Reworking a small binder for a D-Ala-D-Ala carboxypeptidase, trial by trial

A tryptophan in a loop towards the end of the target's chain gives this site its character: a broad aromatic surface with acidic residues close by. The target is a D-Ala-D-Ala carboxypeptidase from Nitrosomonas nitrosa, a metallopeptidase, and the binder is a small helical protein. Structures and outcomes here are computed, not measured: each effect comes from comparing how a structure prediction model scores the interfaces.

Target sequence: MLCIECWVSPGTYADRGLPFYRYPAELVAVSTGVFEGQQCLMTPRTRSQWRAMHTTAANDGVGLQICWAFRSADQQAKLIRDQLAWGGKLDYLLTWIAAPGYSEHHTGRALDLDSFPPAEKFEDTPAFDWLCNNTWKFGFKLSYPIGNDSGFIYEPWHWCYQDIIENTALHQSCEVRKI
Starting binder sequence: MLEEEFEELKKLFNNGNYKEFLELLPKVMKRVHNDDDDDDDDDDDHDKPRALHKLQHMLSYYDQVMEEKEEQ

Structure prediction before any mutation:
């Protein structure tokens, strides 16, 4: 879709092998719980699996909420512009914010998750442990574990629906960040 | 701590105190960017990006709500 050339130097994303993502054919709304009445967007199959996962987690005593789901390329650009305006440095920002067009959030399948209620160290919560042990049952995968090949920092909050239903091959380590 | 500031920002927004919300949010954001003053040279520090991302999400939602109000 869109790539802002001024933010992506030659070789940066080509060397990292990051895909240029297309928008999904359909987006549907789900409540996040972060703000009263707030909704986020995702694909219909992602919503179905999120709802099943959220309910199953709740039955196991684990509260989950969504901080962010679908983002357009324009929203991604604004994210970077705002961070730059308030003290961010581009090289640093690009280690955790994809350039417009290169974010999994464009697919409508990526969720930034937190515990409910939120905690200061999400990866140290029972919610994160629960995700590591259970998300494969719902088709979600941790996209940027420690040591990932995408060139991003460890992002314990970023989980992406793989558009498959219940697959034991997705049972993977959610190994904690390097100490 | 940042969790207390996140809760204050949520309260300001939910109560319609948008002036105060817009005054506090950038100050918190700038402070997080400048926090540790390069003391945090450790590999793979994701705590700062997480905080900045959550603050940005609050702003994005504020923009959405304000756009909806202008259409009314």
């Amino acid at each position: 879709m869109l790539c802002i050339e001024c933010w992506v130097s030659p070789g940066t994303y080509a060397d990292r092998g990051l895909p240029f993502y297309r928008y999904p054919a359909e987006l549907v709304a789900v409540s996040t719980g972060v703000f009263e009445g707030q909704q986020c967007l995702m694909t219909p199959r992602t919503r179905s699996q999120w709802r099943a996962m959220h309910t199953t987690a709740a039955n196991d005593g684990v509260g989950l909420q969504i901080c962010w789901a679908f983002r357009s390329a324009d929203q991604q650009a604004k994210l970077i512009r705002d961070q730059l305006a308030w003290g961010g440095k581009l090289d640093y920002l690009l280690t955790w914010i994809a350039a417009p067009g290169y974010s999994e959030h464009h697919t409508g399948r990526a969720l930034d998750l937190d515990s409910f209620p939120p905690a200061e160290k999400f990866e140290d919560t029972p919610a994160f442990d629960w995700l590591c042990n259970n998300t494969w049952k719902f088709g979600f995968k941790l996209s940027y574990p420690i040591g990932n090949d995408s060139g991003f920092i460890y992002e314990p909050w970023h989980w992406c629906y793989q558009d498959i239903i219940e697959n034991t091959a997705l049972h993977q380590s959610c190994e904690v960040r390097k100490i | 701590m940042l969790e207390e500031e996140f809760e204050e920002l949520k309260k300001l927004f939910n109560n319609g105190n948008y002036k105060e919300f817009l005054e506090l949010l950038p100050k918190v954001m700038k402070r997080v960017h400048n926090d540790d003053d390069d003391d945090d040279d450790d590999d793979d520090d994701h705590d700062k990006p997480r905080a900045l991302h959550k603050l940005q999400h609050m702003l994005s939602y504020y923009d959405q709500v304000m756009e909806e109000k202008e259409e009314q």

That tryptophan is the target's Trp157. In the starting model, the binder's helix 3 meets it through His46 and Arg50, helix 2 covers the target's Trp86, and helix 1 reaches the target's Phe35. A design is carried forward only if it is predicted to beat the best design so far.

Q: Trial 1. I am working through a panel of designs and would really appreciate your view. Binder Met29, in helix 2, packs against the target's Trp86. Binder Asp47, in helix 3, forms a salt bridge with the target's Lys121 but lies near the like-charged Glu123. Do Met29 to Lys and Asp47 to Glu, together, make the binder stick better to the target?

A: No, the pair is predicted to make binding far worse, and the starting design remains the best design so far. The model cannot place this variant reliably, so there are no new contacts to explain the drop or to show which substitution matters.

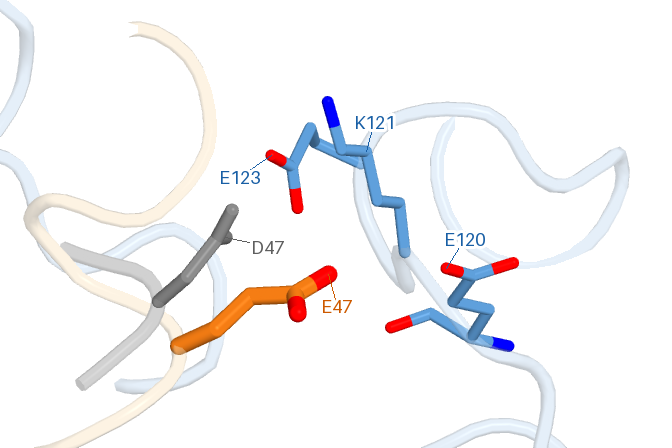
Asp47 to Glu near the target's Glu120, Lys121 and Glu123, with the old side chain in gray, the new one in orange and the target's residues in blue. In every panel, a dashed line is a polar contact in that particular model; the description keeps to bonds found in a majority of the models.

Q: Trial 2. In helix 3, binder Arg50 forms a salt bridge with the target's Asp114, hydrogen-bonds to the backbone of Leu113 and packs on Trp157. Binder His57 touches the target's Val34, Phe35, Cys67 and Trp68, with hydrogen bonds to Gln38 and the backbone of Cys67. Do Arg50 to Trp and His57 to Val strengthen how the binder holds onto the target?

A: Yes, binding is predicted to strengthen, and this becomes the best design so far. Trp50 packs on the target's Asp114 and Trp157, while Val57 keeps Val34, Cys67 and Trp68. Several polar contacts disappear, so the gain probably reflects a better match to a largely nonpolar surface. The two substitutions are not separated.

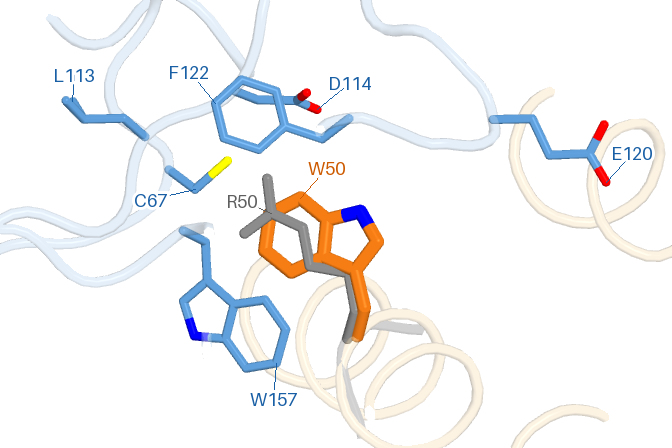
Arg50 to Trp beside the target's Cys67, Leu113, Asp114, Glu120, Phe122 and Trp157.

Q: Trial 3. Binder Leu59, in helix 3, packs on the target's Asp82 and Trp86. Would Leu59 to Tyr help or hurt the interaction with the target?

A: Neither, really: the predicted binding is about the same, and the best design so far stands. Tyr59 packs on the same two target residues, which may be why the larger aromatic side chain changes so little.

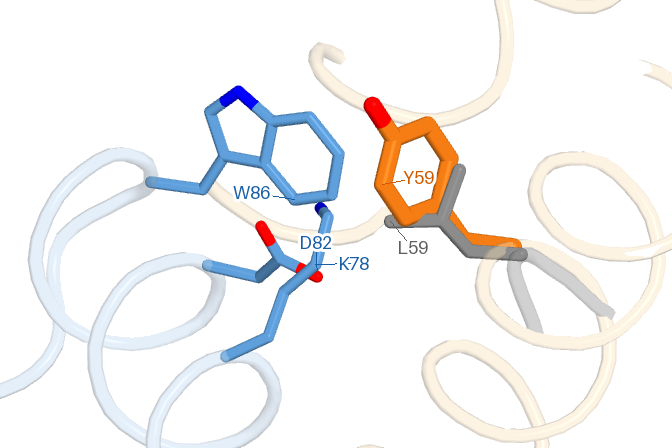
Leu59 to Tyr near the target's Lys78, Asp82 and Trp86.

Q: Trial 4. Binder His53, in the middle of helix 3, packs on the target's Trp68 and Asp112 and hydrogen-bonds to Asp112. Does His53 to Leu make the binder stick better?

A: Yes, it is predicted to improve binding, and the new design is carried forward. Leu53 packs on three target tryptophans, Trp68, Trp96 and Trp157. A nonpolar side chain likely suits this aromatic cluster better than histidine, even at the cost of a hydrogen bond. As the only substitution, it earns the credit itself.

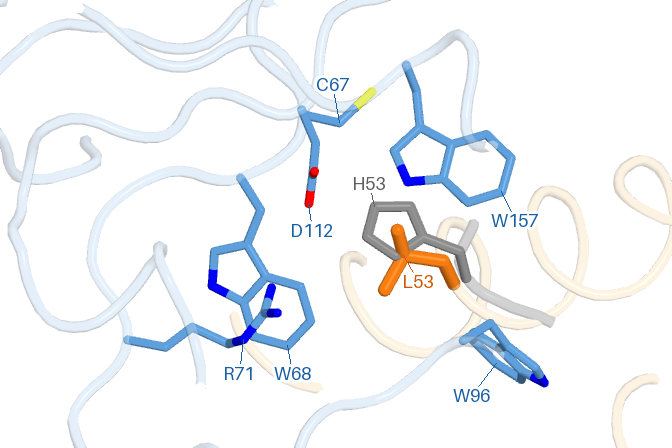
His53 to Leu among the target's Cys67, Trp68, Arg71, Trp96, Asp112 and Trp157.

Q: Trial 5. Binder Glu3 sits near the target's like-charged Glu120, and binder Phe13 packs on the target's Phe35. Binder Asp44 forms a salt bridge with the target's Lys121, while binder His46 hydrogen-bonds to Glu123 and packs on Tyr154, Pro156 and Trp157. Do Glu3 to Asp, Phe13 to Arg, Asp44 to Asn and His46 to Gly strengthen the hold?

A: No, binding is predicted to get weaker, and the set is dropped. Asp3 and Arg13 keep their neighbors, but Asn44 and Gly46 make only faint contact. The lost charge at 44 and lost side chain at 46 are likely contributors, though the trial cannot apportion blame.

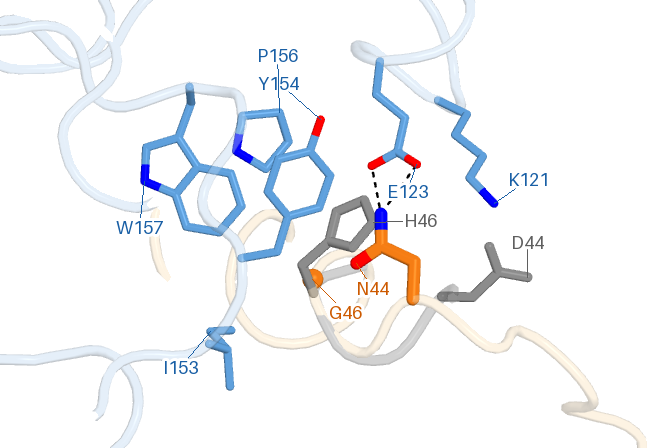
His46 to Gly and Asp44 to Asn near the target's Lys121, Glu123, Ile153, Tyr154, Pro156 and Trp157.

Q: Trial 6. Binder Trp50 now packs on the target's Cys67, Leu113, Asp114 and Trp157. Binder Lys54 forms a salt bridge with Asp114, Val57 packs on Val34, Cys67 and Trp68, and Glu3 still faces Glu120. Would Glu3 to Asn, Trp50 to Met, Lys54 to Arg and Val57 to Tyr help or hurt?

A: Neither, by the prediction; the best design so far is unchanged. Met50 still packs on Trp157, Arg54 keeps the salt bridge, and Tyr57 gains a backbone hydrogen bond to the target's Gln38. Asn3 touches nothing steadily, and binder Tyr61 loses its hydrogen bond to the backbone of Cys67. Gains and losses may simply cancel.

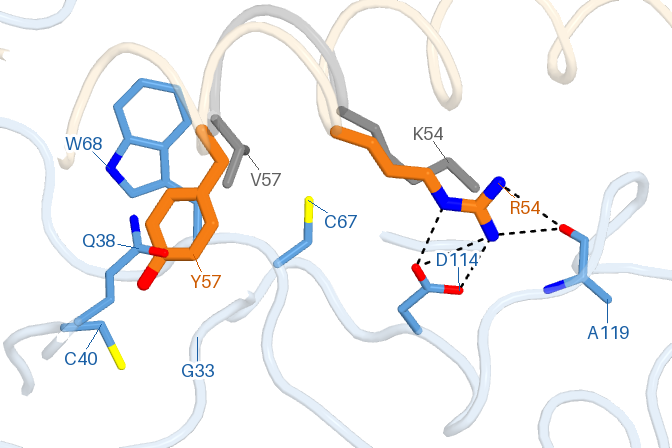
Val57 to Tyr and Lys54 to Arg near the target's Gly33, Gln38, Cys40, Cys67, Trp68, Asp114 and Ala119.

Q: Trial 7. Binder Lys30 packs on the target's Trp86, and Leu53 on Trp68, Trp96 and Trp157. Binder Gln56 packs on Trp68, Leu79 and Asp82 and hydrogen-bonds to Asp82 and Gln83, while Val65 only grazes Gln38. Do Lys30 to Leu, Leu53 to Trp, Gln56 to Tyr and Val65 to Phe make the binder stick better?

A: No, binding is predicted to be far worse, so none is kept. Trp53 reaches the target's Asp112 but loses Trp96 and Trp157, and Tyr56 loses the bond to Gln83. Leu30 has only slight contact and Phe65 none that lasts. Tryptophan may be too bulky for leucine's place, but the four changes are entangled.

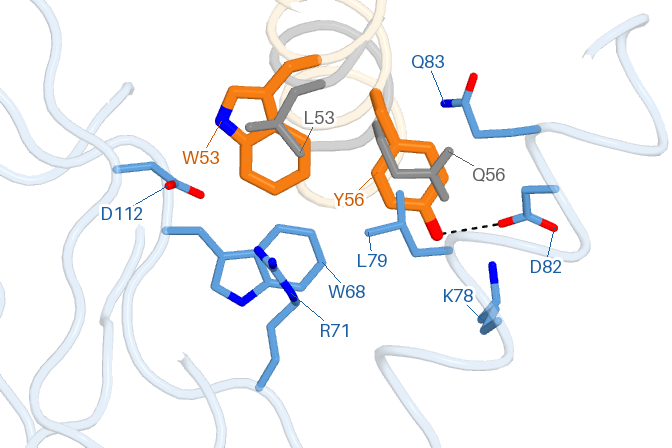
Gln56 to Tyr and Leu53 to Trp near the target's Trp68, Arg71, Lys78, Leu79, Asp82, Gln83 and Asp112.

Q: Trial 8. Binder Pro26 and Met29 pack on the target's Trp86, Pro49 on Tyr92, Trp96 and Ile153, and Val57 on Val34, Cys67 and Trp68. Do Pro26 to Leu, Met29 to Tyr, Pro49 to Val and Val57 to Leu strengthen binding?

A: No, the prediction is weaker binding, and the earlier design stays. Leu26 and Leu57 keep their contacts, and Tyr29 gains a hydrogen bond to the target's Gln83. Val49 swaps Tyr92 for Trp157, and binder His33 loses its hydrogen bond to Gln83. That loss may matter, but the contacts do not settle it.

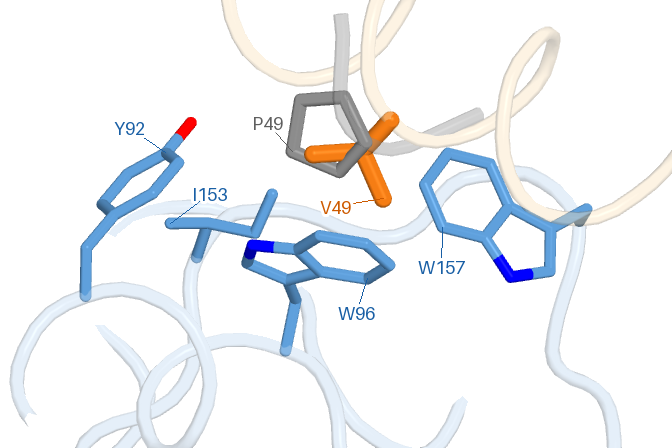
Pro49 to Val near the target's Tyr92, Trp96, Ile153 and Trp157.

Q: Trial 9. Binder Trp50 packs on the target's Cys67, Leu113, Asp114 and Trp157. Would Trp50 to Phe, alone, help or hurt?

A: Neither, really; predicted binding holds level and Trp50 stays. Phe50 keeps Cys67, Asp114 and Trp157, trading Leu113 for Phe122. Either aromatic side chain apparently serves here.

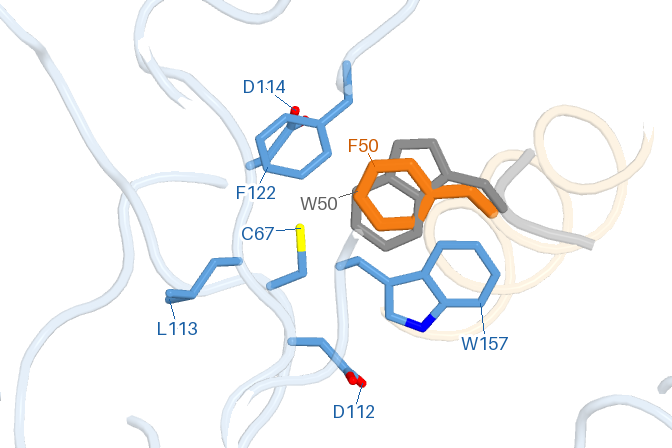
Trp50 to Phe near the target's Cys67, Asp112, Leu113, Asp114, Phe122 and Trp157.

Q: Trial 10. Binder Glu3 faces the target's Glu120, Phe13 packs on Phe35, Pro49 packs on Tyr92, Trp96 and Ile153, and Gln64 hydrogen-bonds to the backbone of Gln39. Do Glu3 to Arg, Phe13 to Tyr, Pro49 to Ile and Gln64 to His make the binder stick better?

A: No, they are predicted to make binding worse, and the best design so far remains. Arg3 forms a salt bridge with Glu120, Tyr13 still packs on Phe35, and Ile49 adds Trp157; only His64 loses its contact. These mostly favorable contacts do not explain the result.

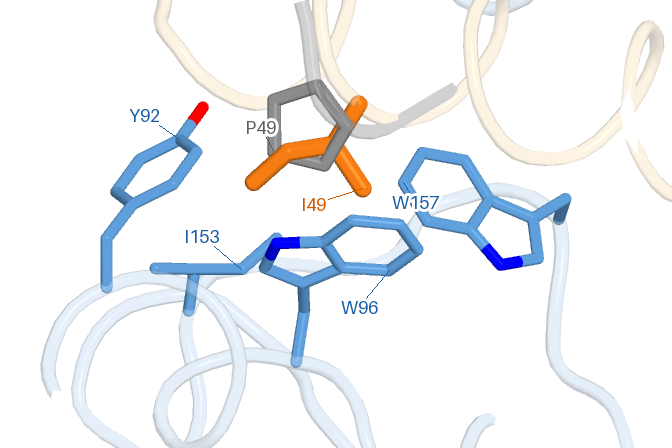
Pro49 to Ile near the target's Tyr92, Trp96, Ile153 and Trp157.

Q: Trial 11. Binder Pro26 and Leu59 pack on the target's Trp86. Binder His46 hydrogen-bonds to Glu123 and packs around Trp157, and Pro49 packs on Tyr92, Trp96 and Ile153. Do Pro26 to Asp, His46 to Arg, Pro49 to Ala and Leu59 to Tyr strengthen the hold?

A: Yes, binding is predicted to strengthen, and all four are carried forward. Arg46 forms a salt bridge with the target's Glu123 and still packs on Trp157. Asp26 hydrogen-bonds to Trp86, Tyr59 packs there, and Ala49 makes a backbone hydrogen bond to Tyr92. The new charge pair at 46 is a plausible contributor, but the shares are unknown.

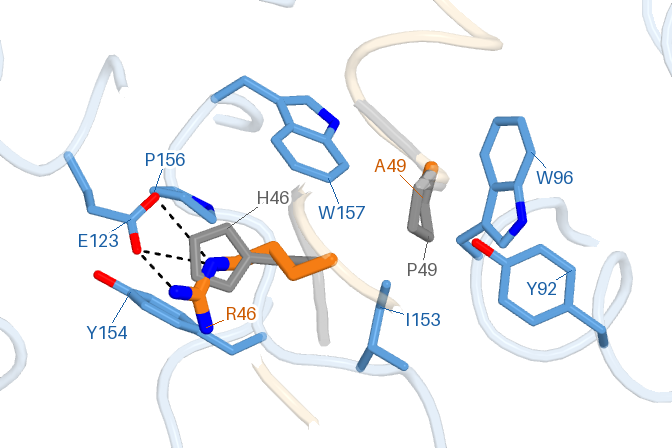
His46 to Arg and Pro49 to Ala near the target's Tyr92, Trp96, Glu123, Ile153, Tyr154, Pro156 and Trp157.

Q: Trial 12. Binder Asp47 pairs with the target's Lys121 but sits close to Glu123. Would Asp47 to Thr help or hurt?

A: Neither, by the prediction, so Asp47 stays. Thr47 packs on the target's Glu120. Losing both an attraction and a repulsion may roughly balance out.

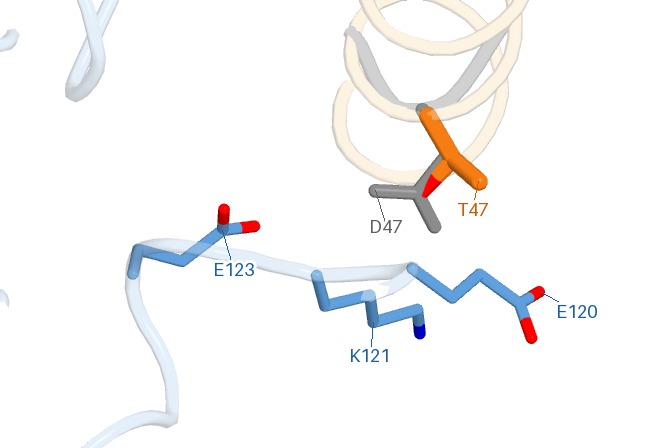
Asp47 to Thr near the target's Glu120, Lys121 and Glu123.

Q: Trial 13. Binder Glu7 has no steady contact with the target, while Asp63, late in helix 3, forms a salt bridge with Lys78. Do Glu7 to Leu and Asp63 to Glu make the binder stick better?

A: No, binding is predicted to stay roughly where it was, and neither is adopted. Leu7 still touches nothing steadily. Glu63 keeps the salt bridge, as expected from its matching charge, though it now lies near the target's Asp82.

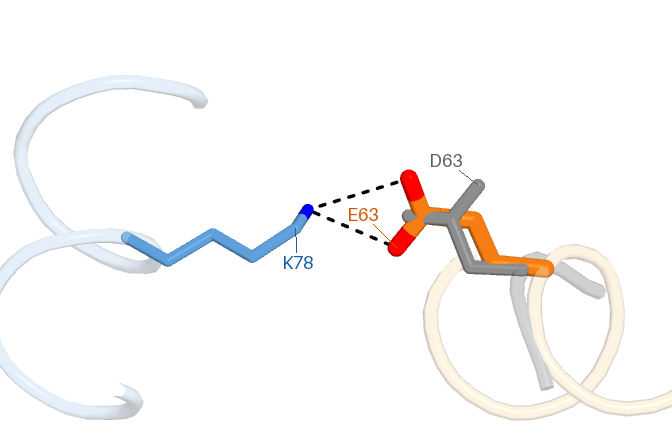
Asp63 to Glu beside the target's Lys78.

Q: Trial 14. Binder His33 hydrogen-bonds to the target's Gln83 and packs on Trp86. Leu53 packs on Trp68, Trp96, Asp112 and Trp157; Gln56 hydrogen-bonds to Asp82 and Gln83; Tyr61 packs on Phe35, Gly37 and Gln38. Do His33 to Leu, Leu53 to His, Gln56 to Arg and Tyr61 to Ile strengthen binding?

A: No, binding is predicted to become far weaker, and the set is rejected. His53 loses Trp68 and Trp96, while Leu33 and Arg56 lose the hydrogen bonds. Ile61 keeps Phe35 and Gln38. Less nonpolar cover and fewer polar links probably both count, in unknown proportion.

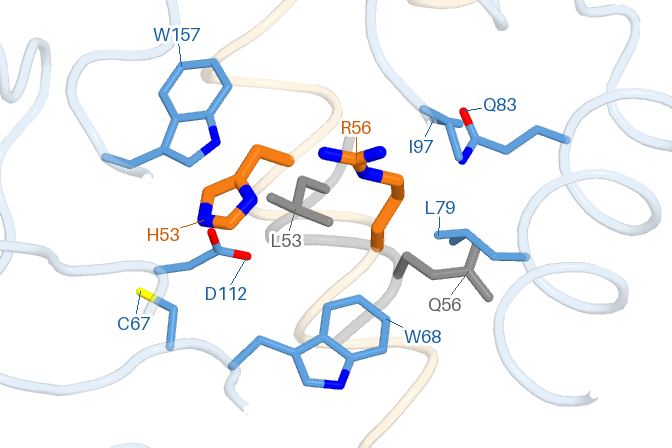
Gln56 to Arg and Leu53 to His near the target's Cys67, Trp68, Leu79, Gln83, Ile97, Asp112 and Trp157.

Q: Trial 15. Binder Phe21 barely reaches the target's Phe35, and Ser60 barely reaches Trp68. Asp47 pairs with Lys121, and Met58 packs on Val34 and Phe35. Would Phe21 to Met, Asp47 to Tyr, Met58 to Trp and Ser60 to Ile help or hurt?

A: Hurt, and by a large margin in the prediction; the best design so far stands. The variant has no dependable modelled position, so its contacts cannot explain the loss.

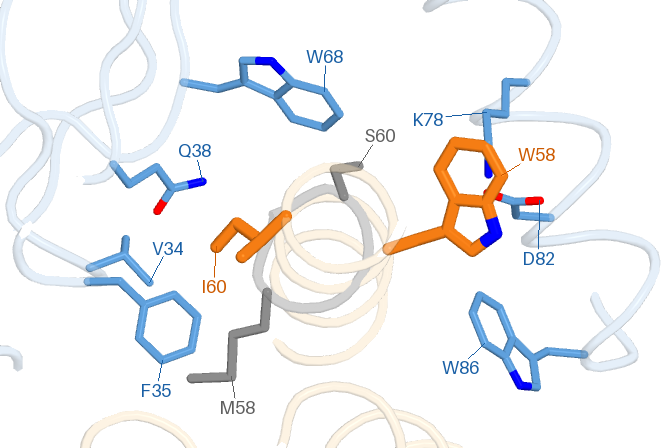
Met58 to Trp and Ser60 to Ile, laid onto the earlier design's pose, near the target's Val34, Phe35, Gln38, Trp68, Lys78, Asp82 and Trp86.

Q: Trial 16. Binder Phe13 packs on the target's Phe35, and Phe21 touches it lightly. Do Phe13 to Tyr and Phe21 to Leu make the binder stick better?

A: No, binding is predicted to be worse, and both phenylalanines stay. Neither Tyr13 nor Leu21 keeps a steady contact, and binder Leu25 loses Trp86. Weaker nonpolar packing at Phe35 is the likely reason, though the pair is not separated.

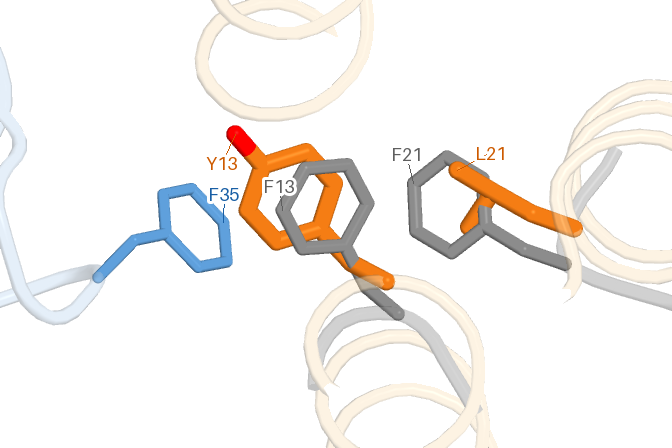
Phe13 to Tyr and Phe21 to Leu near the target's Phe35.

The overall best is therefore the design from trial 11, predicted to bind far better than the start. It carries Asp26, Arg46, Ala49, Trp50, Leu53, Val57 and Tyr59.

Final binder sequence: MLEEEFEELKKLFNNGNYKEFLELLDKVMKRVHNDDDDDDDDDDDRDKAWALLKLQVMYSYYDQVMEEKEEQ

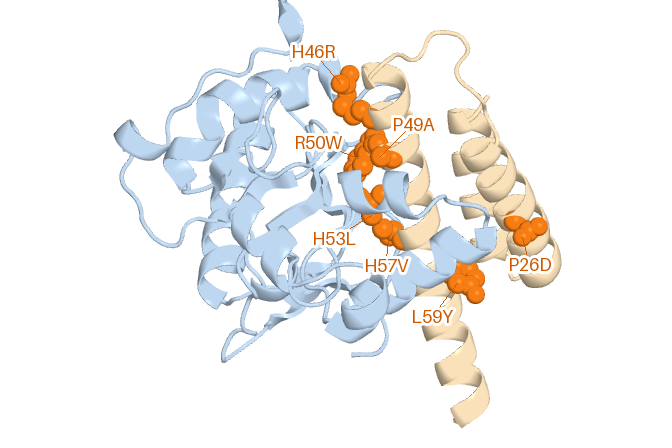
The whole final complex, with the target in pale blue, the binder in pale orange and the side chains that differ from the start as orange spheres.

What does this target want from a binder? The predictions favor a helix that lays nonpolar side chains over its tryptophans. The clearest lesson is binder position 53, where leucine beats histidine on its own; tryptophan there appears only in a losing set. Position 50 favors a large nonpolar side chain: tryptophan and phenylalanine score alike, and methionine holds up in company. Valine at 57 belongs to a winning pair.

Around that core, charge should match. Arginine at 46 suits the target's Glu123, and an acid at 63 suits Lys78, whereas Asp47 seems replaceable by threonine. Alanine at 49 arrives in a winning set, while valine and isoleucine there appear only in losing ones. Tyrosine at 59 is tolerated rather than proven helpful.

The predictions also favor keeping Phe13 against the target's Phe35, and His33 and Gln56 for their hydrogen bonds. Best avoided are stripping the side chain from 46 and crowding several changes into helix 3 at once, though these cautions rest on combined substitutions.